# Minibinder mutations against a bacterial DNA methyltransferase

The target is a bacterial methylated-DNA–protein-cysteine methyltransferase, which repairs alkylated guanine in DNA.

Target sequence: MPKWTCVPLGSRLVLFVEAEGEVLRRAWFAKREDDTPPGWQAEDRDDALPVLVEARRQLREYVAGRLRHFTVPFRLDGTAFQQQVWQQLTEIPCGEVRSYASVAQAIGRPKAVRAVGAANGSNPLPVFVPCHRVIGSDGSLTGFSGGLEVKRALLALEGAPVQQGLPLGEE

Starting 84-residue binder: MKRDIERLALAVVEDVDSPESRRLARRLVRRARRYRRRLRGRGAEAAAIRARLARLTERIERAQGDEEAMLDAAFDLWDLVSSQ

Modelled complex:
């Protein structure tokens, strides 16, 4: 039976986290703690489930800037293509970004850049699997399930290079 | 419609010839035609957008069995819809 908890990440940002047994399965962004995700049942909340206790502890350390690598176990279901993309995401260090094109190259599918974007946006466990660390080749923020405001906030928290609207070839 | 495009893309990269890919392509065509019929506005700009939608829909239909062509057409549709 899946169980869930939630943790504030900021003043108007809450992350709901679901586990099954000893692994995380899904996460969902909301604005308030009473914005339970669609289809998640109030009676399935279990703040004392050990994997969820540890997830909350690590998320609090992450928000505080003291944790840059999550170690809570997870298991994600998806197609072979999705799994390849999500695996590449887990290799992007906190504070770094990659382009969708570089991810496509890394999985041996250099022509499937936009499909990588689709797989990135379908990530069921954001934050723990860092889909927010993939950006457009021009530095633009695209394809993020939590919305661009959340993506920008997570990158800022990590100290990642986030270009404004002026990537004027100064590189 | 963006979710339909994402689902189609994920199916196509697995197997462009699969029954799932064919089903999702037909669904996207239906959704795009509905979107075109409901697009508000008069004048040359709106007519041009409707014409582009019609051409993109035909490209999706013709791209059956061709992974790269299907992805290109679907994401060109995404870009058009996003600009509205």
């Amino acid at each position: 039976m899946p169980k869930w908890t939630c943790v504030p990440l900021g003043s108007r940002l809450v992350l709901f986290v679901e586990a099954e047994g000893e692994v995380l399965r899904r996460a969902w962004f909301a604005k308030r703690e009473d914005d339970t995700p669609p289809g998640w049942q109030a009676e399935d909340r279990d703040d004392a489930l050990p994997v969820l206790v540890e997830a909350r502890r690590q998320l609090r350390e992450y928000v505080a800037g003291r944790l840059r690598h999550f170690t809570v176990p997870f298991r994600l279901d998806g197609t072979a293509f999705q799994q390849q993309v999500w695996q590449q995401l887990t290799e992007i260090p906190c504070g770094e970004v990659r382009s969708y094109a570089s991810v496509a190259q890394a999985i041996g599918r250099p022509k499937a850049v936009r499909a990588v974007g689709a797989a990135n946006g379908s990530n069921p466990l954001p934050v723990f699997v860092p889909c927010h660390r993939v950006i457009g080749s021009d530095g633009s923020l695209t394809g993020f399930s939590g919305g661009l405001e959340v993506k920008r906030a997570l990158l800022a928290l990590e100290g990642a290079p986030v270009q404004q609207g002026l990537p004027l070839g100064e590189e | 419609m963006k979710r339909d495009i994402e689902r189609l893309a994920l199916a196509v990269v697995e197997d462009v010839d699969s029954p799932e890919s064919r089903r999702l392509a037909r669904r996207l065509v239906r959704r795009a035609r509905r979107y075109r019929r409901r697009l508000r506005g008069r004048g040359a700009e709106a007519a041009a957008i409707r014409a582009r939608l019609a051409r993109l829909t035909e490209r999706i239909e013709r791209a059956q069995g061709d992974e790269e062509a299907m992805l290109d057409a679907a994401f060109d549709l995404w870009d058009l819809v996003s600009s509205q």

The target site combines a largely nonpolar patch (Phe81, Ala115, Ala118, Ala119), the neighbouring Thr79, and three basic residues (Arg109, Lys111, Arg114). Binder helix 1 lies against the patch, while helix 4 faces the positive charges. Every structure and binding outcome here comes from computation, with no experimental measurement behind it. The starting binder is the first working design.

## Mutant 1: Leu10→Lys, Asp79→Ser

Leu10→Lys with Asp79→Ser is predicted to weaken binding greatly, and no reliable pose emerges. Binder Leu10 normally rests on target Phe81, Gln82, Ala118 and Ala119, an unlikely home for a charge. Binder Asp79 also gives up its salt bridge to target Arg114, so either mutation could be responsible.

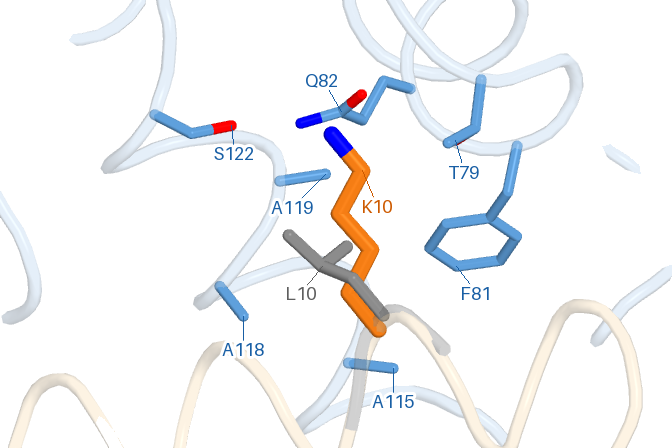
Leu10→Lys overlaid on the earlier pose near Phe81, Ala118 and Ala119, with the old side chain gray, the new one orange and target residues blue. Only one of the repeated predictions is pictured each time, with dashes for its possible hydrogen bonds; the description keeps to bonds found in a majority of the models.

## Mutant 2: Glu68→Asp

With Glu68→Asp, predicted binding is essentially unchanged. The shorter acid only grazes target Lys111, suggesting that glutamate's salt bridge there contributes little. The working design keeps Glu68.

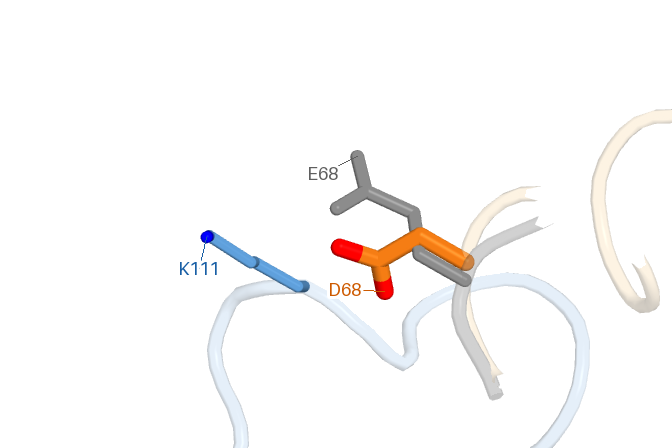
Glu68→Asp beside target Lys111.

## Mutant 3: Phe75→Gln

Phe75→Gln is far superior by the score and becomes the working design. On helix 4, a ring lying against target Arg114 gives way to an amide that hydrogen-bonds to it, plausibly a better partner for the guanidinium group.

Helix 1's contacts shift too. Binder Ala9 now meets target Arg114 and Ala115. Binder Val13 gains Ala115 but loses its backbone hydrogen bond to Arg109, and binder Leu10 leaves Gln82 and Ala119.

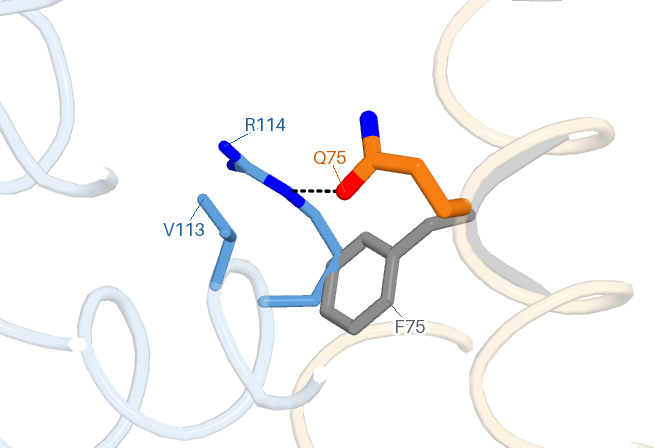
Phe75→Gln near target Val113 and Arg114, with the old binder overlaid on the new pose.

## Mutant 4: Ala9→Tyr, Leu10→Val

Predicted binding is sharply reduced by Ala9→Tyr and Leu10→Val. Binder Tyr9 touches the same target residues as alanine, but the shorter Val10 loses target Phe81 and scarcely reaches Ala118. Binder Gln75's bond to Arg114 also disappears. Crowding at position 9, underfilling at 10, or both may be the cause.

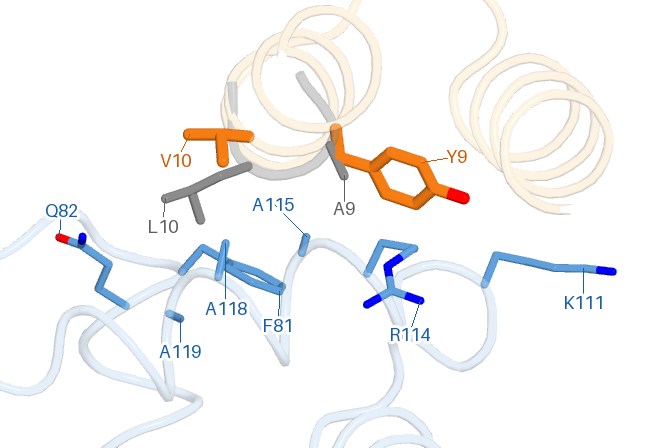
Ala9→Tyr and Leu10→Val near target Phe81, Arg114, Ala115 and Ala118.

## Mutant 5: Ala9→Phe, Leu71→Ser

Combining Ala9→Phe and Leu71→Ser gives a mutant far inferior by the score. Again the ring at binder position 9 finds no new partner. On helix 4, serine forfeits leucine's packing against target Lys111 and Ala112, and binder Asp72 loses its salt bridge to Lys111.

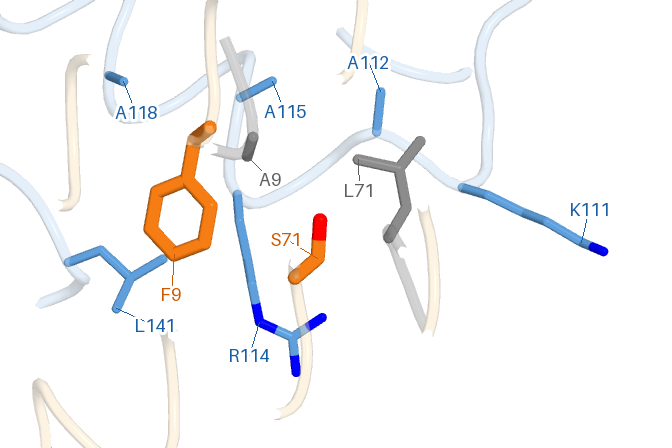
Ala9→Phe and Leu71→Ser near target Lys111, Ala112, Arg114 and Ala115.

## Mutant 6: Glu6→Asp, Leu10→Asp

Glu6→Asp plus Leu10→Asp is predicted to weaken binding severely, leaving the pose uncertain. Both original binder residues lean on target Ala118, and Leu10 also covers Phe81. As in mutant 1, burying a charge at position 10 is a likely cost, though the companion mutation may contribute.

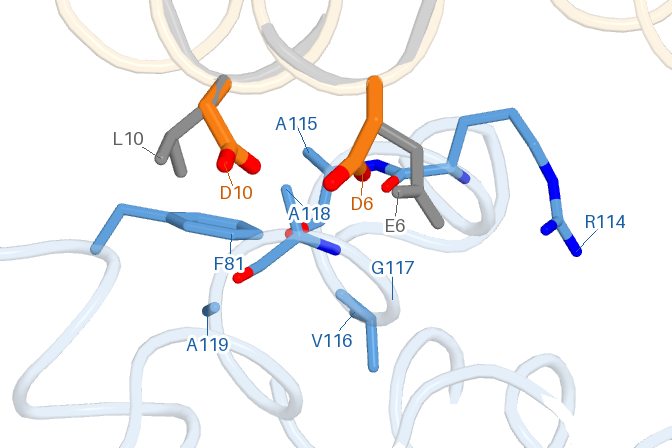
Glu6→Asp and Leu10→Asp overlaid on the earlier pose near target Phe81 and Ala118.

## Mutant 7: Asp4→Glu

Asp4→Glu leaves predicted binding greatly reduced, with no dependable pose. Binder Asp4, in helix 1, has no consistent target partner and the charge is conserved, so the contacts do not explain this result.

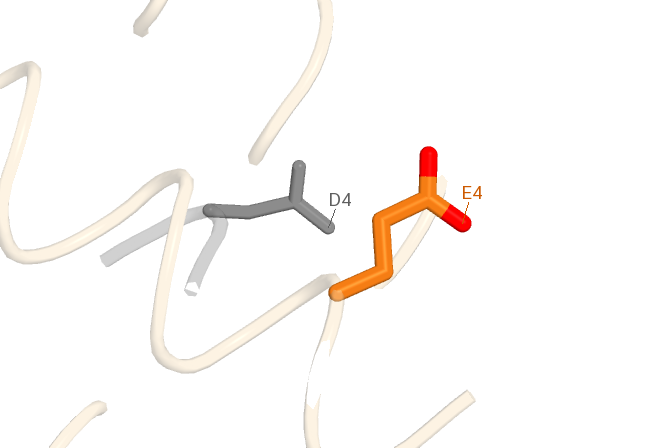
Asp4→Glu overlaid on the earlier pose, with no target residue close enough to draw.

## Mutant 8: Val13→Ala, Trp78→Tyr

By the score, Val13→Ala with Trp78→Tyr is much inferior. Binder Ala13 keeps target Phe81 but loses Ala115, while binder Tyr78 lies on Arg114 as tryptophan does. Both side chains shrink, and the added polar contacts, including a salt bridge from binder Glu6 to Arg114, apparently cannot compensate.

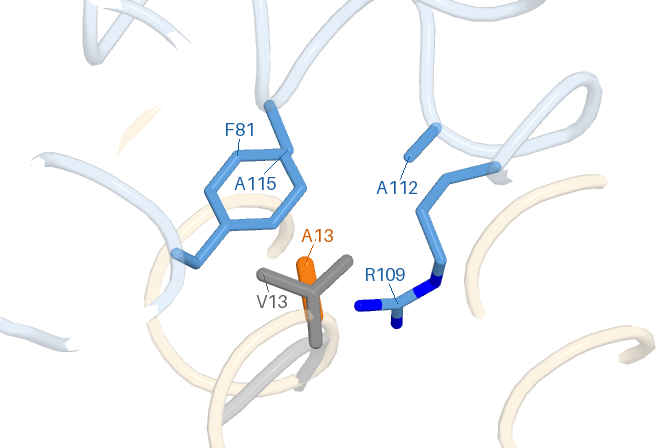
Val13→Ala near target Phe81, Arg109 and Ala115.

## Mutant 9: Ala9→Thr, Glu14→Asp

After Ala9→Thr and Glu14→Asp, predicted binding is about the same, and neither is kept. Binder Thr9 retains alanine's contacts and adds a hydrogen bond to the backbone of target Ala115. Binder Asp14 still touches target Thr79 but no longer hydrogen-bonds to it. The effects may cancel, or both may be small.

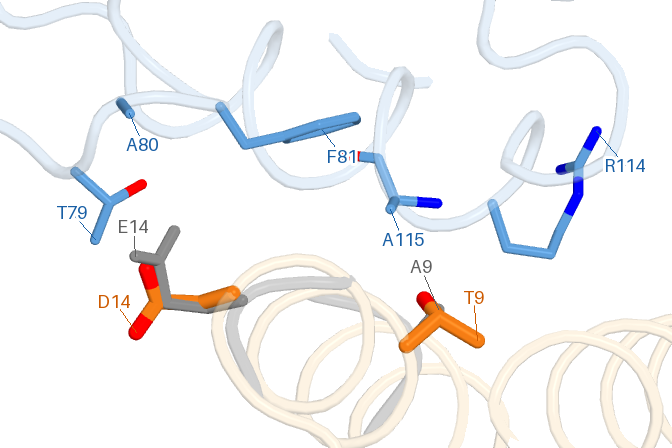
Ala9→Thr and Glu14→Asp near target Thr79, Arg114 and Ala115.

## Mutant 10: Ala63→Gly, Leu71→Ser

Ala63→Gly with Leu71→Ser is predicted to weaken binding. Binder Ser71 keeps target Lys111 but loses Ala112, again suggesting that serine fills this spot poorly. Position 63 has no regular target contact, although glycine could loosen binder helix 3.

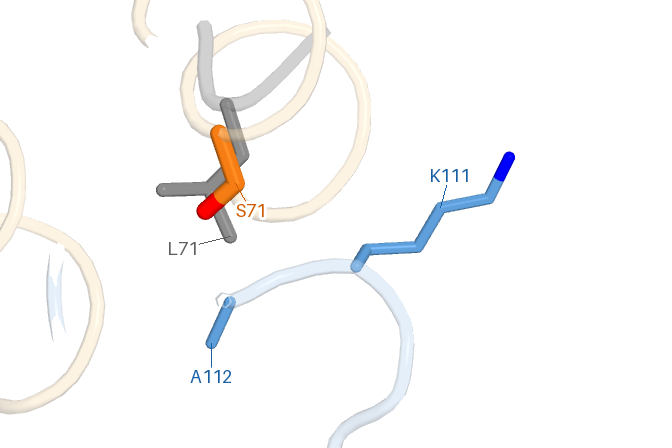
Leu71→Ser beside target Lys111 and Ala112.

## Mutant 11: Ile5→Gln, Gln75→Glu

The Ile5→Gln, Gln75→Glu mutant is heavily inferior by the score. Target Arg114 gains a hydrogen bond from binder Gln5, where isoleucine only brushes it, and a salt bridge from Glu75 replaces glutamine's hydrogen bond. However, binder Ala9 loses Arg114 and Ala115, and Leu10 trades Phe81 for Ala115. The stronger polar pairing may come at the expense of helix 1's fit.

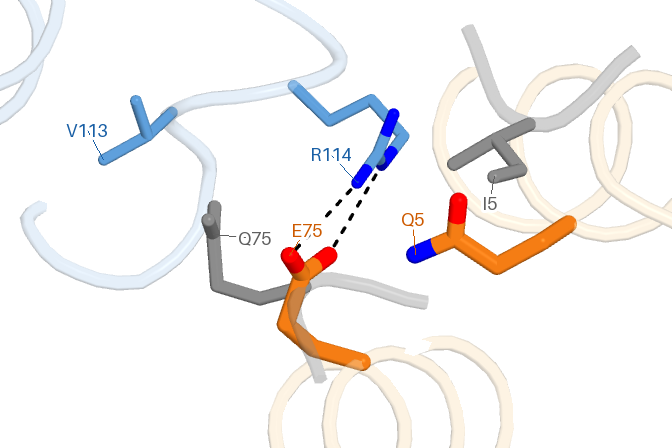
Ile5→Gln and Gln75→Glu near target Val113 and Arg114.

## Mutant 12: Asp17→Gly

Asp17→Gly leaves predicted binding effectively unchanged and is not kept. Neither residue in this binder loop makes lasting contact with the target.

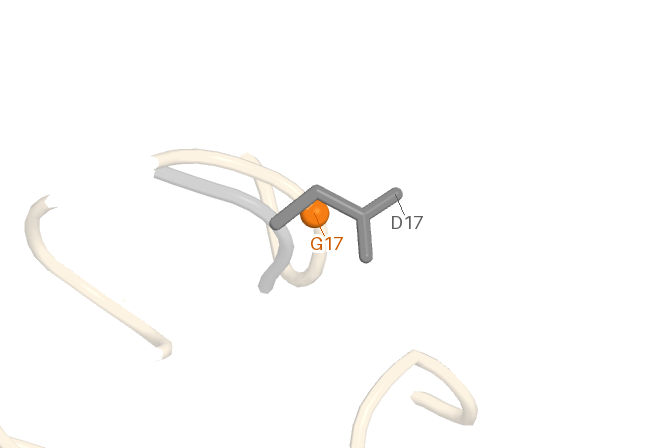
Asp17→Gly, with no target residue close enough to draw.

## Mutant 13: Ala74→Leu, Ser82→Asp

Predicted binding is improved by Ala74→Leu with Ser82→Asp, and both enter the working design. Neither helix 4 position forms a steady favorable contact, and binder Asp82 even approaches the like charge of target Asp138. Binder Glu14 gains a hydrogen bond to the backbone of target Phe81, but so does it in mutants 5, 8 and 10. The contacts leave the improvement largely unexplained.

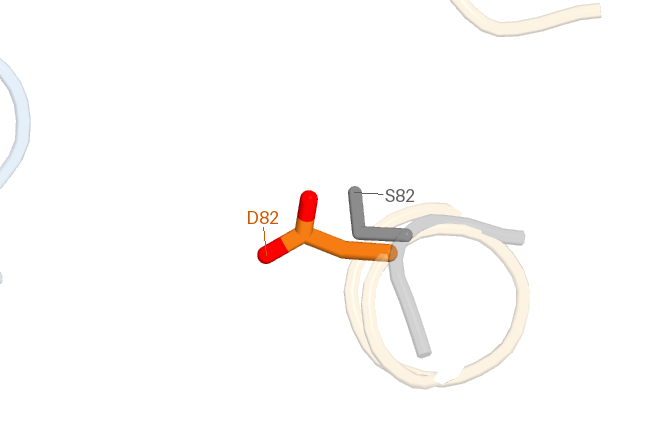
Ser82→Asp, with no target residue close enough to draw.

## Mutant 14: Leu71→Trp

Leu71→Trp is predicted to weaken binding markedly. The large ring keeps target Lys111 and Ala112 and adds Ala115, yet binder Glu14 loses its hold on target Thr79 and the Phe81 backbone. Extra bulk on helix 4 probably dislodges that part of helix 1.

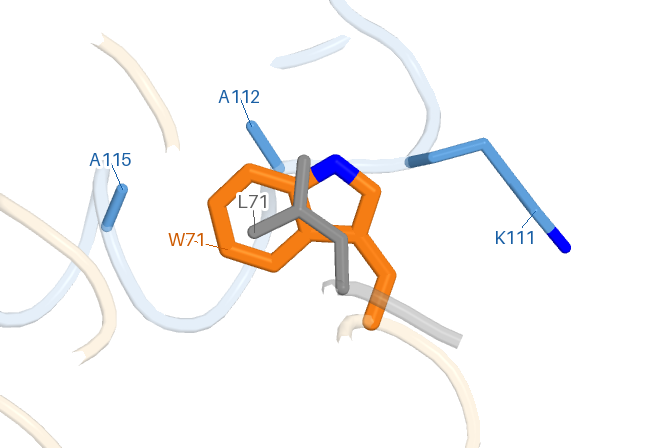
Leu71→Trp near target Lys111, Ala112 and Ala115.

## Mutant 15: Val13→Tyr, Glu68→Met

With Val13→Tyr and Glu68→Met, predicted binding is drastically reduced and no trustworthy pose is found. Tyrosine may overfill the space binder Val13 occupies against target Phe81 and Ala115, while methionine removes a negative charge beside target Lys111.

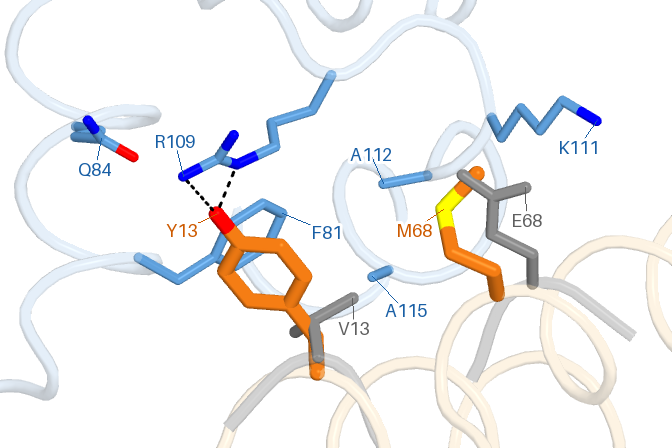
Val13→Tyr and Glu68→Met near target Phe81, Lys111 and Ala115.

## Mutant 16: Ala9→Leu, Leu71→Glu

Ala9→Leu and Leu71→Glu together are far inferior by the score. Binder Leu9 gains no partner, and Glu71 only skims target Arg109, Lys111 and Ala112, forming no salt bridge. Binder Glu68 and Asp72 stop packing against Lys111, and Ile5 leaves Arg114. Nearby positive charge seems insufficient to make an acid suit position 71.

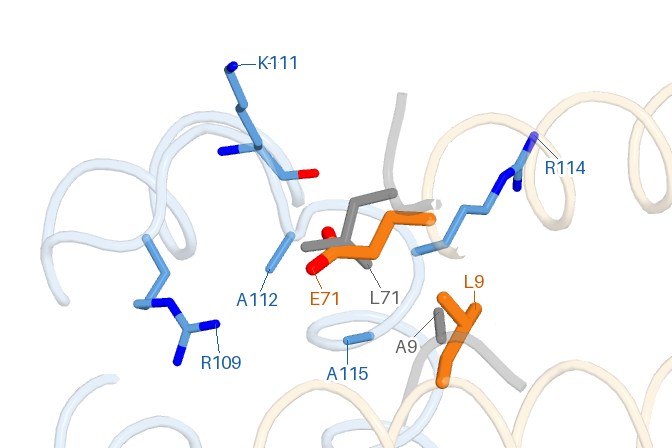
Ala9→Leu and Leu71→Glu near target Arg109, Lys111, Ala112 and Ala115.

## The resulting design

The best design is mutant 13, carrying Phe75→Gln, Ala74→Leu and Ser82→Asp. It is far superior to the start by the score, and its interface is modelled with confidence.

Final sequence: MKRDIERLALAVVEDVDSPESRRLARRLVRRARRYRRRLRGRGAEAAAIRARLARLTERIERAQGDEEAMLDALQDLWDLVDSQ

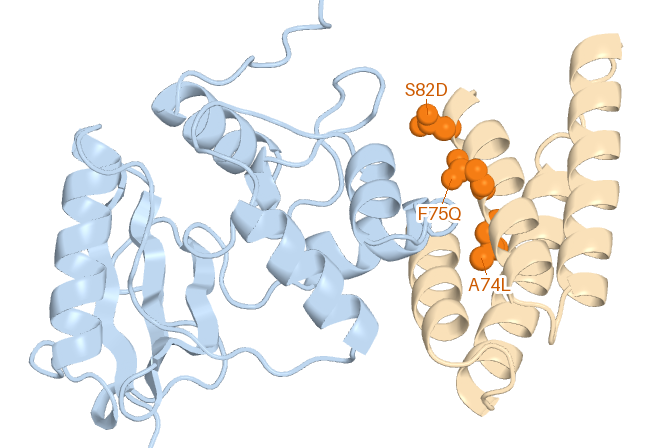
The final complex, with the target pale blue, the binder pale orange and side chains that differ from the start as orange spheres.

## What this target wants

On binder helix 1, the predictions favor a small residue at position 9 against target Arg114 and Ala115, leucine at 10 on Phe81 and Ala118, and valine at 13 on Phe81 and Ala115. Binder Glu14 adds hydrogen bonds to target Thr79 and the Phe81 backbone.

On helix 4, they favor glutamine over phenylalanine at 75, the clearest single gain, and leucine at 71 against target Lys111 and Ala112. Binder Trp78 rests on target Arg114, while Glu67 and Asp72 pair with Arg109 and Lys111, though none of these three is tested alone. Leu74 and Asp82 help as a pair, for unclear reasons.

The predictions argue against tryptophan at 71 and, without an evident cause, glutamate at 4. Paired mutations give less certain warnings against bulk at 9, charge or shortening at 10, resizing 13, and serine or glutamate at 71. Extra polar bonds do not appear to repay the loss of close packing.